# A nanobody against a DUF600 family protein

Our target is a DUF600 family protein from Gammaproteobacteria. The site we are looking at combines a helix, neighboring strands and the loops around them, and our binder is a nanobody.

Here is the target: MSDQALYQKIGQLLVDAGPSNAREIVVRAELFSEGDGGKYEFDYIDNGGVLDWFTPDGRAVGDLTELLVQLRDYFLINDLTAGKGAWSGCEISLAVDKMKLGIKFNYDE

And here is the starting nanobody: EVQLVESGGGLVQAGGSLRLSCAASGFTGDIEEEDWYRQAPGKQRVVVASIPNDGPTDYSNSVKGRFTISRDNAKNTVYLQMNSLKPEDTAVYYCAAFVKDYPTGTFYLYWGQGTQVTVSS

Predicted structure:
Amino acid sequence: MSDQALYQKIGQLLVDAGPSNAREIVVRAELFSEGDGGKYEFDYIDNGGVLDWFTPDGRAVGDLTELLVQLRDYFLINDLTAGKGAWSGCEISLAVDKMKLGIKFNYDE
Amino acid sequence: EVQLVESGGGLVQAGGSLRLSCAASGFTGDIEEEDWYRQAPGKQRVVVASIPNDGPTDYSNSVKGRFTISRDNAKNTVYLQMNSLKPEDTAVYYCAAFVKDYPTGTFYLYWGQGTQVTVSS
Repeated sequence: MSDQALYQKIGQLLVDAGPSNAREIVVRAELFSEGDGGKYEFDYIDNGGVLDWFTPDGRAVGDLTELLVQLRDYFLINDLTAGKGAWSGCEISLAVDKMKLGIKFNYDE
Repeated sequence: EVQLVESGGGLVQAGGSLRLSCAASGFTGDIEEEDWYRQAPGKQRVVVASIPNDGPTDYSNSVKGRFTISRDNAKNTVYLQMNSLKPEDTAVYYCAAFVKDYPTGTFYLYWGQGTQVTVSS
């Protein structure tokens, strides 16, 4: 799967999992090194500009994790890590009204 | 310390049944949801059944009506009853647990090691 397709799936998943009044969704994710799980924080900014958190259902978190693992594999297979190895986590920002997604990757140093 | 251990996989003829178990141990927070995923050869891992702590079970269309997810809270074990098995159900089946650490609000995902299910025609 291409990285564009993965980004589109991630964005749609977060829209579906997030609160209906979310204007922006922010996810901080860390993938465990053994591949046996991860940890997550889910925040949103509502239509009034107020920051809050939300708890998606576990199915959404599991699907998100699989998509993030596929994205990490895509980076490794295509040598996109600039010699840093696999990223261990990321911060996802989604502007819901524009369906515009940004991701910042975290690498172990 | 946190572990999910799947069991009950094996080789079965098409039309047959299997019951998978997922025993959870070492958890210190409340489990919010447990799911079964499967991964067929050469494909991505996909959810087949979900059982949230508070709310209805859910199933993928491919298994709806044939698979039943259930939980025994006293044994800290989740089951997947798989009936009317088809060759396309051949996959490694993984249980997943989703835990919220209440004081921090951090949400955790854990996978088990997987159990192989092979359905022959």

Residues are numbered sequentially along each chain, without an antibody numbering scheme. Every structure and every change in binding here is a model's prediction rather than a measurement. A script chooses each mutation and applies it to the best design so far, which I'll call the incumbent.

## Around the start of the target helix

We begin with Ser50Asp, in the binder's CDR2, where the serine only grazes target Arg59. It would seem that this leaves predicted affinity where it was. The aspartate does form a salt bridge with Arg59, but binder Asp58 already pairs with that arginine, so a second acid may add little. The starting design remains the incumbent.

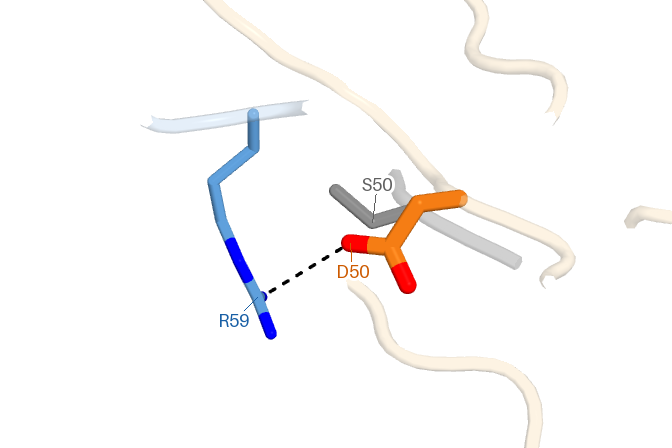
Ser50Asp beside target Arg59, with the old side chain in gray, the new one in orange and the target in blue. In every panel, a dashed line is a polar contact in that particular model; the description keeps to bonds found in a majority of the models.

Next is Glu33Tyr, in CDR1. The glutamate rests against target Gly58 and hydrogen-bonds to the backbone of Gly58 and Arg59. The modeled complex suggests that this mutation loosens binding relative to the incumbent, so we set it aside. The tyrosine cannot be placed reliably. A carboxylate suits the exposed backbone amides at the start of a helix, and tyrosine probably cannot fill that role.

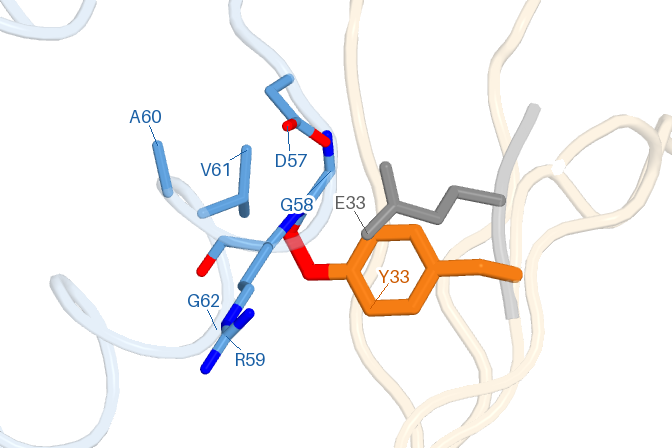
Glu33Tyr with the target stretch from Asp57 to Gly62.

Now consider Phe98His, in CDR3, where the phenylalanine lies against target Gly58 and Val61. Benchmarked against the incumbent, this variant ranks lower for predicted binding. We have no trustworthy geometry for it, but a smaller, more polar ring may cover this nonpolar patch less well. Phenylalanine stays.

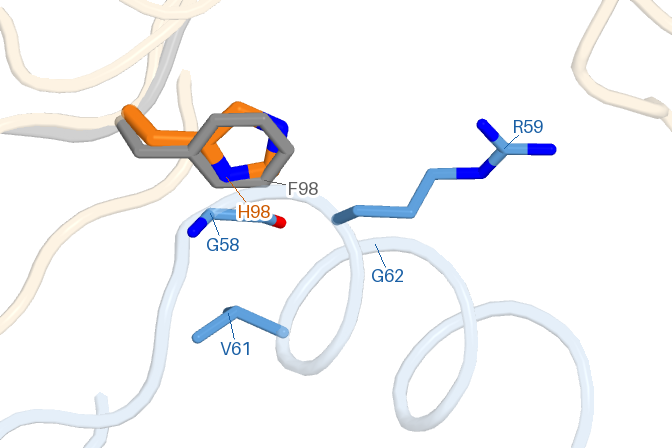
Phe98His near target Gly58, Arg59, Val61 and Gly62.

Phe98Trp replaces that same ring, on target Gly58 and Val61, with a larger one. With the incumbent as reference, computed affinity decreases sharply. Again the structure is too uncertain to read contacts from. Taking both substitutions together, I infer that this spot is sensitive to ring size as well as polarity, and we keep Phe98.

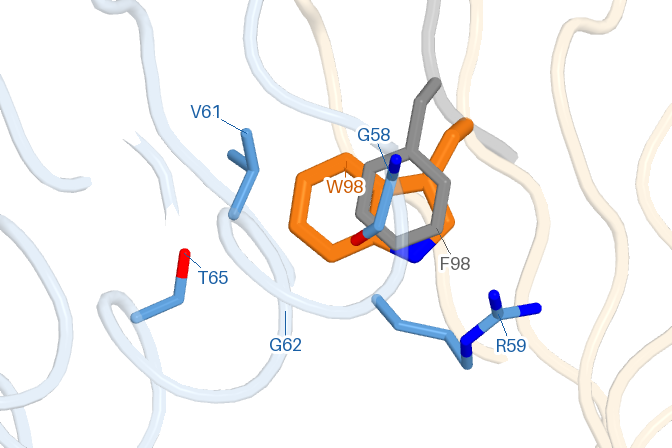
Phe98Trp near target Gly58, Val61, Gly62 and Thr65.

## CDR3 along the strands and loops

Gly105Lys adds a long, charged side chain where the binder's glycine just brushes target Tyr40. This appears to leave predicted affinity higher, and the variant becomes the incumbent. The lysine lies against target Trp53, and binder Tyr102 also reaches that ring, while binder Lys100 loses touch with it. Lysine can offer an aromatic ring both a hydrocarbon stem and a positive charge, which may explain the gain.

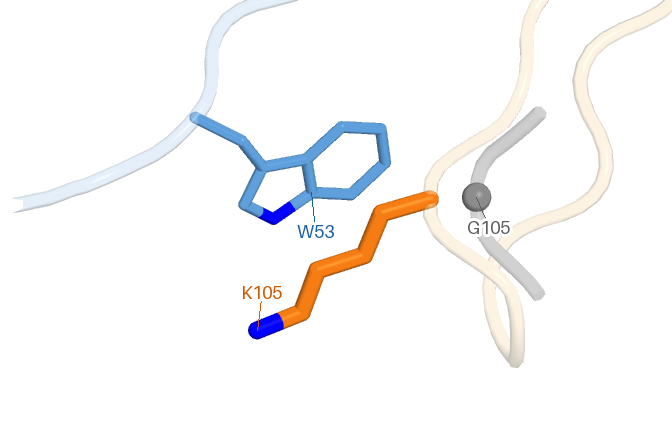
Gly105Lys alongside target Trp53.

Tyr110Phe removes the hydroxyl from a binder ring that contacts target Phe32. The modeled complex suggests essentially no change in binding versus the incumbent. Phenylalanine meets Phe32 too, so the ring presumably supplies what matters in this contact. We carry on with tyrosine.

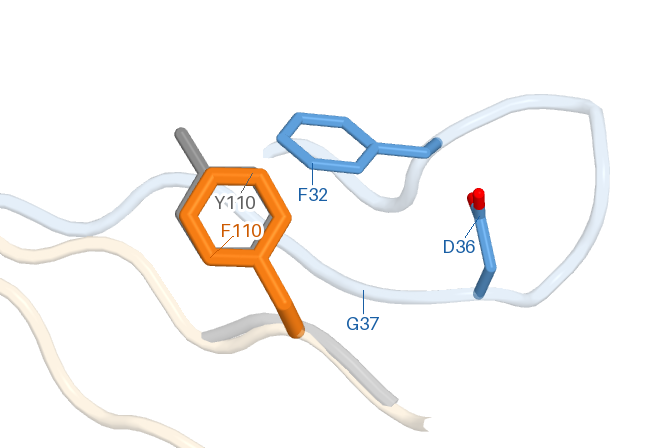
Tyr110Phe with target Phe32, Asp36 and Gly37.

With Phe107Ala, we cut a binder side chain down to a methyl group. In the incumbent, the ring touches target Phe42, Pro56 and Val61, and the backbone hydrogen-bonds to that of target Tyr40. This variant ranks higher for predicted binding and takes over as incumbent.

Alanine keeps only the backbone bond. Elsewhere, binder Tyr37 gains a hydrogen bond to the backbone of target Asp63, the backbone of binder Arg45 bonds to target Glu66, and binder Phe98 trades target Gly62 for Thr55. Perhaps the bulky ring, for all its contacts, keeps the rest of the interface from settling.

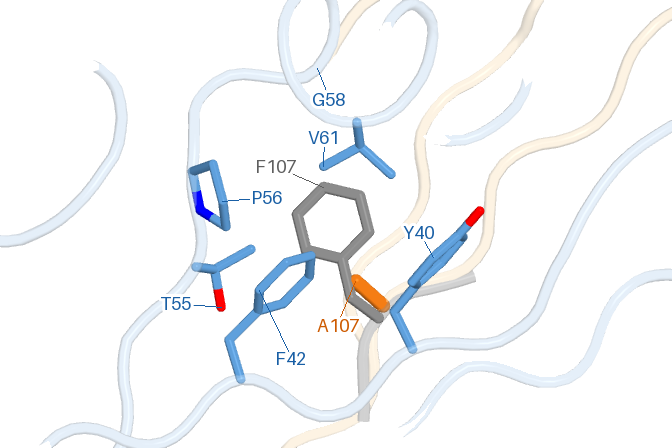
Phe107Ala among target Tyr40, Phe42, Pro56 and Val61.

Lys105Arg exchanges one positive side chain for another where the binder meets target Trp53. Expected affinity is maintained at about the incumbent's level. Arginine also leans on Trp53, which suggests that either long, cationic residue can serve. Lysine stays in place.

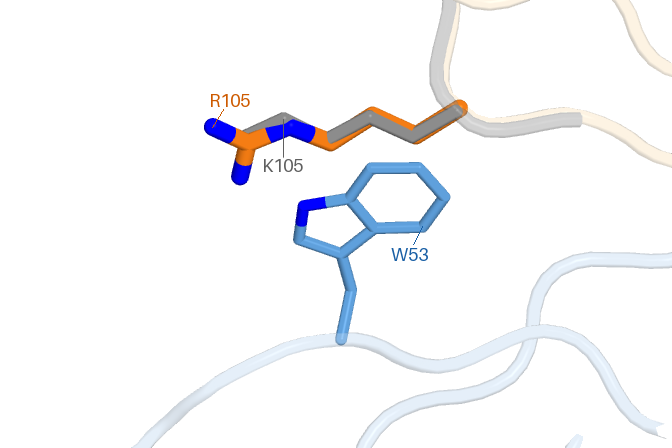
Lys105Arg alongside target Trp53.

What about Lys105Ile, which swaps the lysine on target Trp53 for a branched hydrocarbon? It would seem to leave predicted affinity lower, so we retain lysine. Isoleucine still contacts Trp53 and also touches target Glu41. With an aromatic ring and an acid both nearby, a flexible, positive side chain is plausibly a better match than a purely greasy one.

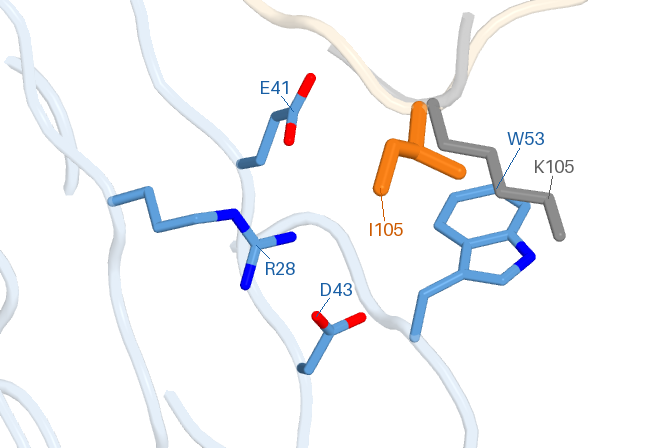
Lys105Ile among target Arg28, Glu41, Asp43 and Trp53.

Tyr110Phe now comes up in the binder carrying Ala107, with the tyrosine still against target Phe32. The model indicates that binding is about the same as the incumbent's. The Phe32 contact survives, so the hydroxyl looks dispensable in both backgrounds. The incumbent is unchanged.

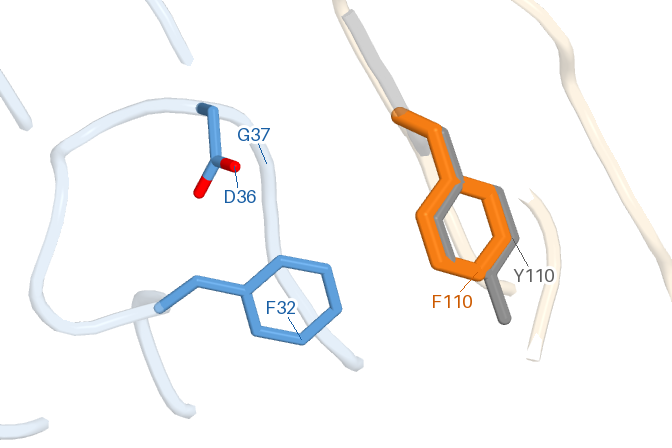
Tyr110Phe beside target Phe32, with Asp36 and Gly37 also drawn.

Lys100Ile changes a CDR3 lysine that currently touches target Thr55. Set against the incumbent, this variant ranks higher for computed binding, and we carry it forward. Isoleucine contacts both Thr55 and Trp53, although binder Tyr37 loses its bond to the backbone of target Asp63, and binder Phe98 leaves Thr55. Extra nonpolar contact with Trp53 probably outweighs those losses. Notice that the same substitution has opposite predicted effects at binder positions 100 and 105.

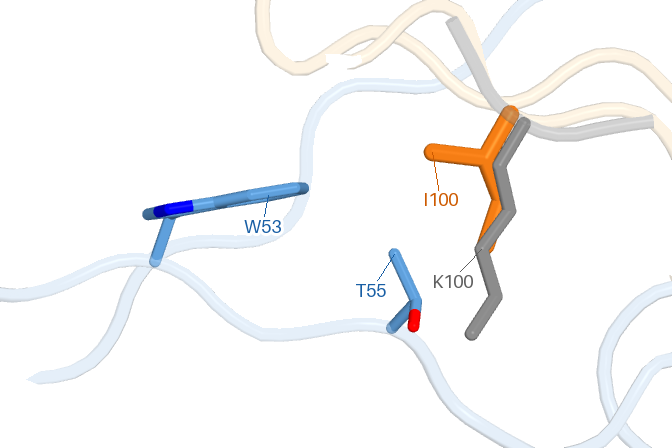
Lys100Ile with target Trp53 and Thr55.

## Between the strand edge and the helix face

Leu109Val shortens a CDR3 side chain that touches Val61, Gly62 and Thr65 on the target helix, while its backbone pairs with that of target Gly38. Predicted affinity decreases relative to the incumbent, so leucine stays.

Valine keeps the backbone bond and the contacts with Val61 and Thr65, but it now presses on target Gly37 and Gly38 and misses Gly62. Target Glu66 also loses its contact with binder Gln44 and its salt bridge with binder Arg45. A short side chain that branches next to the backbone may crowd the strand while covering less of the helix.

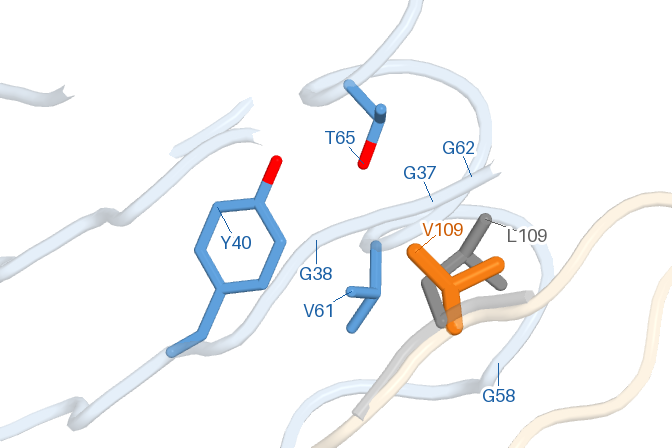
Leu109Val among target Gly37, Gly38, Val61, Gly62 and Thr65.

Leu109Tyr puts an aromatic ring where leucine meets target Val61, Gly62 and Thr65. This would seem to leave modeled affinity higher, giving us a new incumbent. Tyrosine preserves the bond to target Gly38 and spans Gly58, Val61 and Gly62, giving up Thr65. Binder Tyr37 also regains its bond to the backbone of target Asp63. Glycines leave a helix surface open, and a broad, flat ring is likely a good way to cover it.

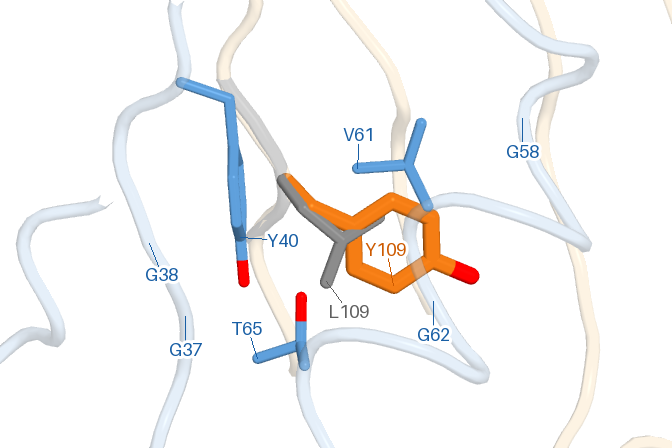
Leu109Tyr among target Gly38, Gly58, Val61, Gly62 and Thr65.

Tyr109Met replaces the ring lying across target Gly58, Val61 and Gly62 with a flexible chain. The modeled complex points to looser binding than the incumbent's, and we keep tyrosine. Methionine reaches the same residues and holds the Gly38 bond. However, binder Asp35 loses contact with target Arg59, and binder Tyr37 loses its hydrogen bonds to target Asp63. The rigid ring may help seat these neighbors.

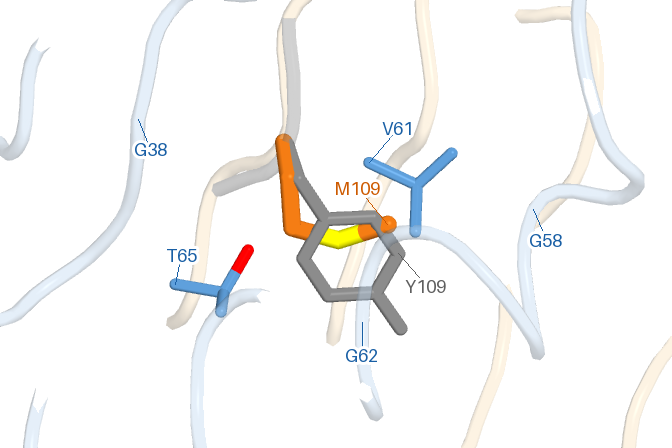
Tyr109Met with target Gly38, Gly58, Val61 and Gly62.

Tyr109Ile brings a branched side chain to the tyrosine's patch of target Gly58, Val61 and Gly62. This variant ranks below the incumbent for predicted binding and is dropped. Isoleucine keeps the backbone bond, Val61 and Gly62, but misses Gly58 and, like valine, sits against Gly37 and Gly38. Binder Asp35 and Tyr37 suffer the same losses as with methionine. Branching near the backbone again looks like a poor fit.

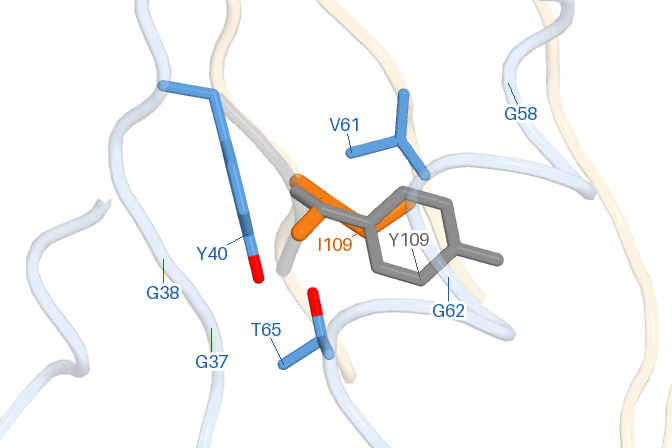
Tyr109Ile with target Gly37, Gly38, Gly58, Val61 and Gly62.

Tyr109His offers a smaller, more polar ring in place of the one covering target Gly58, Val61 and Gly62. Computed affinity decreases, and the incumbent stands. Histidine retains the Gly38 bond and touches Val61 and Gly62, but not Gly58. Being aromatic is apparently not enough, and tyrosine's reach may matter as well.

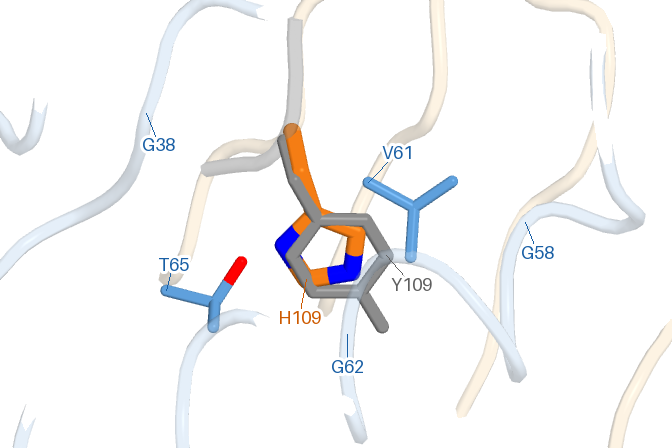
Tyr109His with target Gly38, Gly58, Val61 and Gly62.

## The interface as a whole

The best design in this series carries Lys100Ile, Gly105Lys, Phe107Ala and Leu109Tyr. It ranks far above the start for predicted binding, and its interface is modeled with confidence.

Here is its sequence: EVQLVESGGGLVQAGGSLRLSCAASGFTGDIEEEDWYRQAPGKQRVVVASIPNDGPTDYSNSVKGRFTISRDNAKNTVYLQMNSLKPEDTAVYYCAAFVIDYPTKTAYYYWGQGTQVTVSS

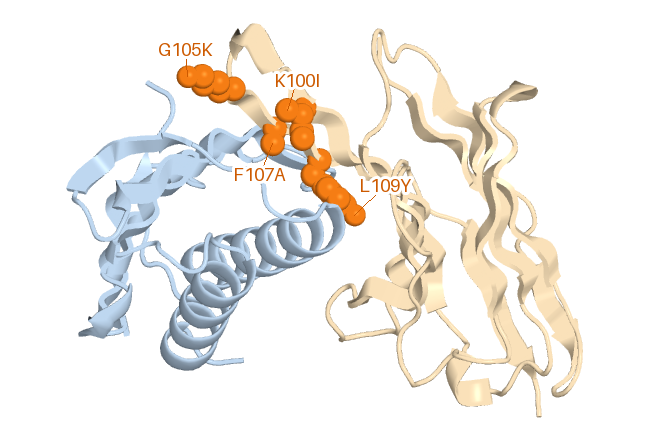
The whole final complex, with the target in pale blue, the binder in pale orange and the side chains that differ from the start as orange spheres.

So what does this target want? The predictions favor a binder whose backbone at positions 107, 109 and 111 pairs with that of target Tyr40, Gly38 and Asp36. Along that stretch, they prefer a small alanine at 107 and a broad tyrosine at 109, which joins binder Phe98 over the target helix. Around target Trp53, they favor nonpolar isoleucine at 100 and lysine or arginine at 105. Either tyrosine or phenylalanine at 110 suits target Phe32.

On the polar side, they favor keeping binder Glu33 at the start of the helix. Binder Tyr37, Gln44, Arg45 and Asp58 supply further hydrogen bonds and salt bridges, though no variant tests them, and an extra acid at 50 brings no clear predicted benefit.

The choices they argue against are tyrosine at 33, histidine or especially tryptophan at 98, lysine at 100, glycine or isoleucine at 105, phenylalanine at 107, and aliphatic side chains or histidine in place of tyrosine at 109.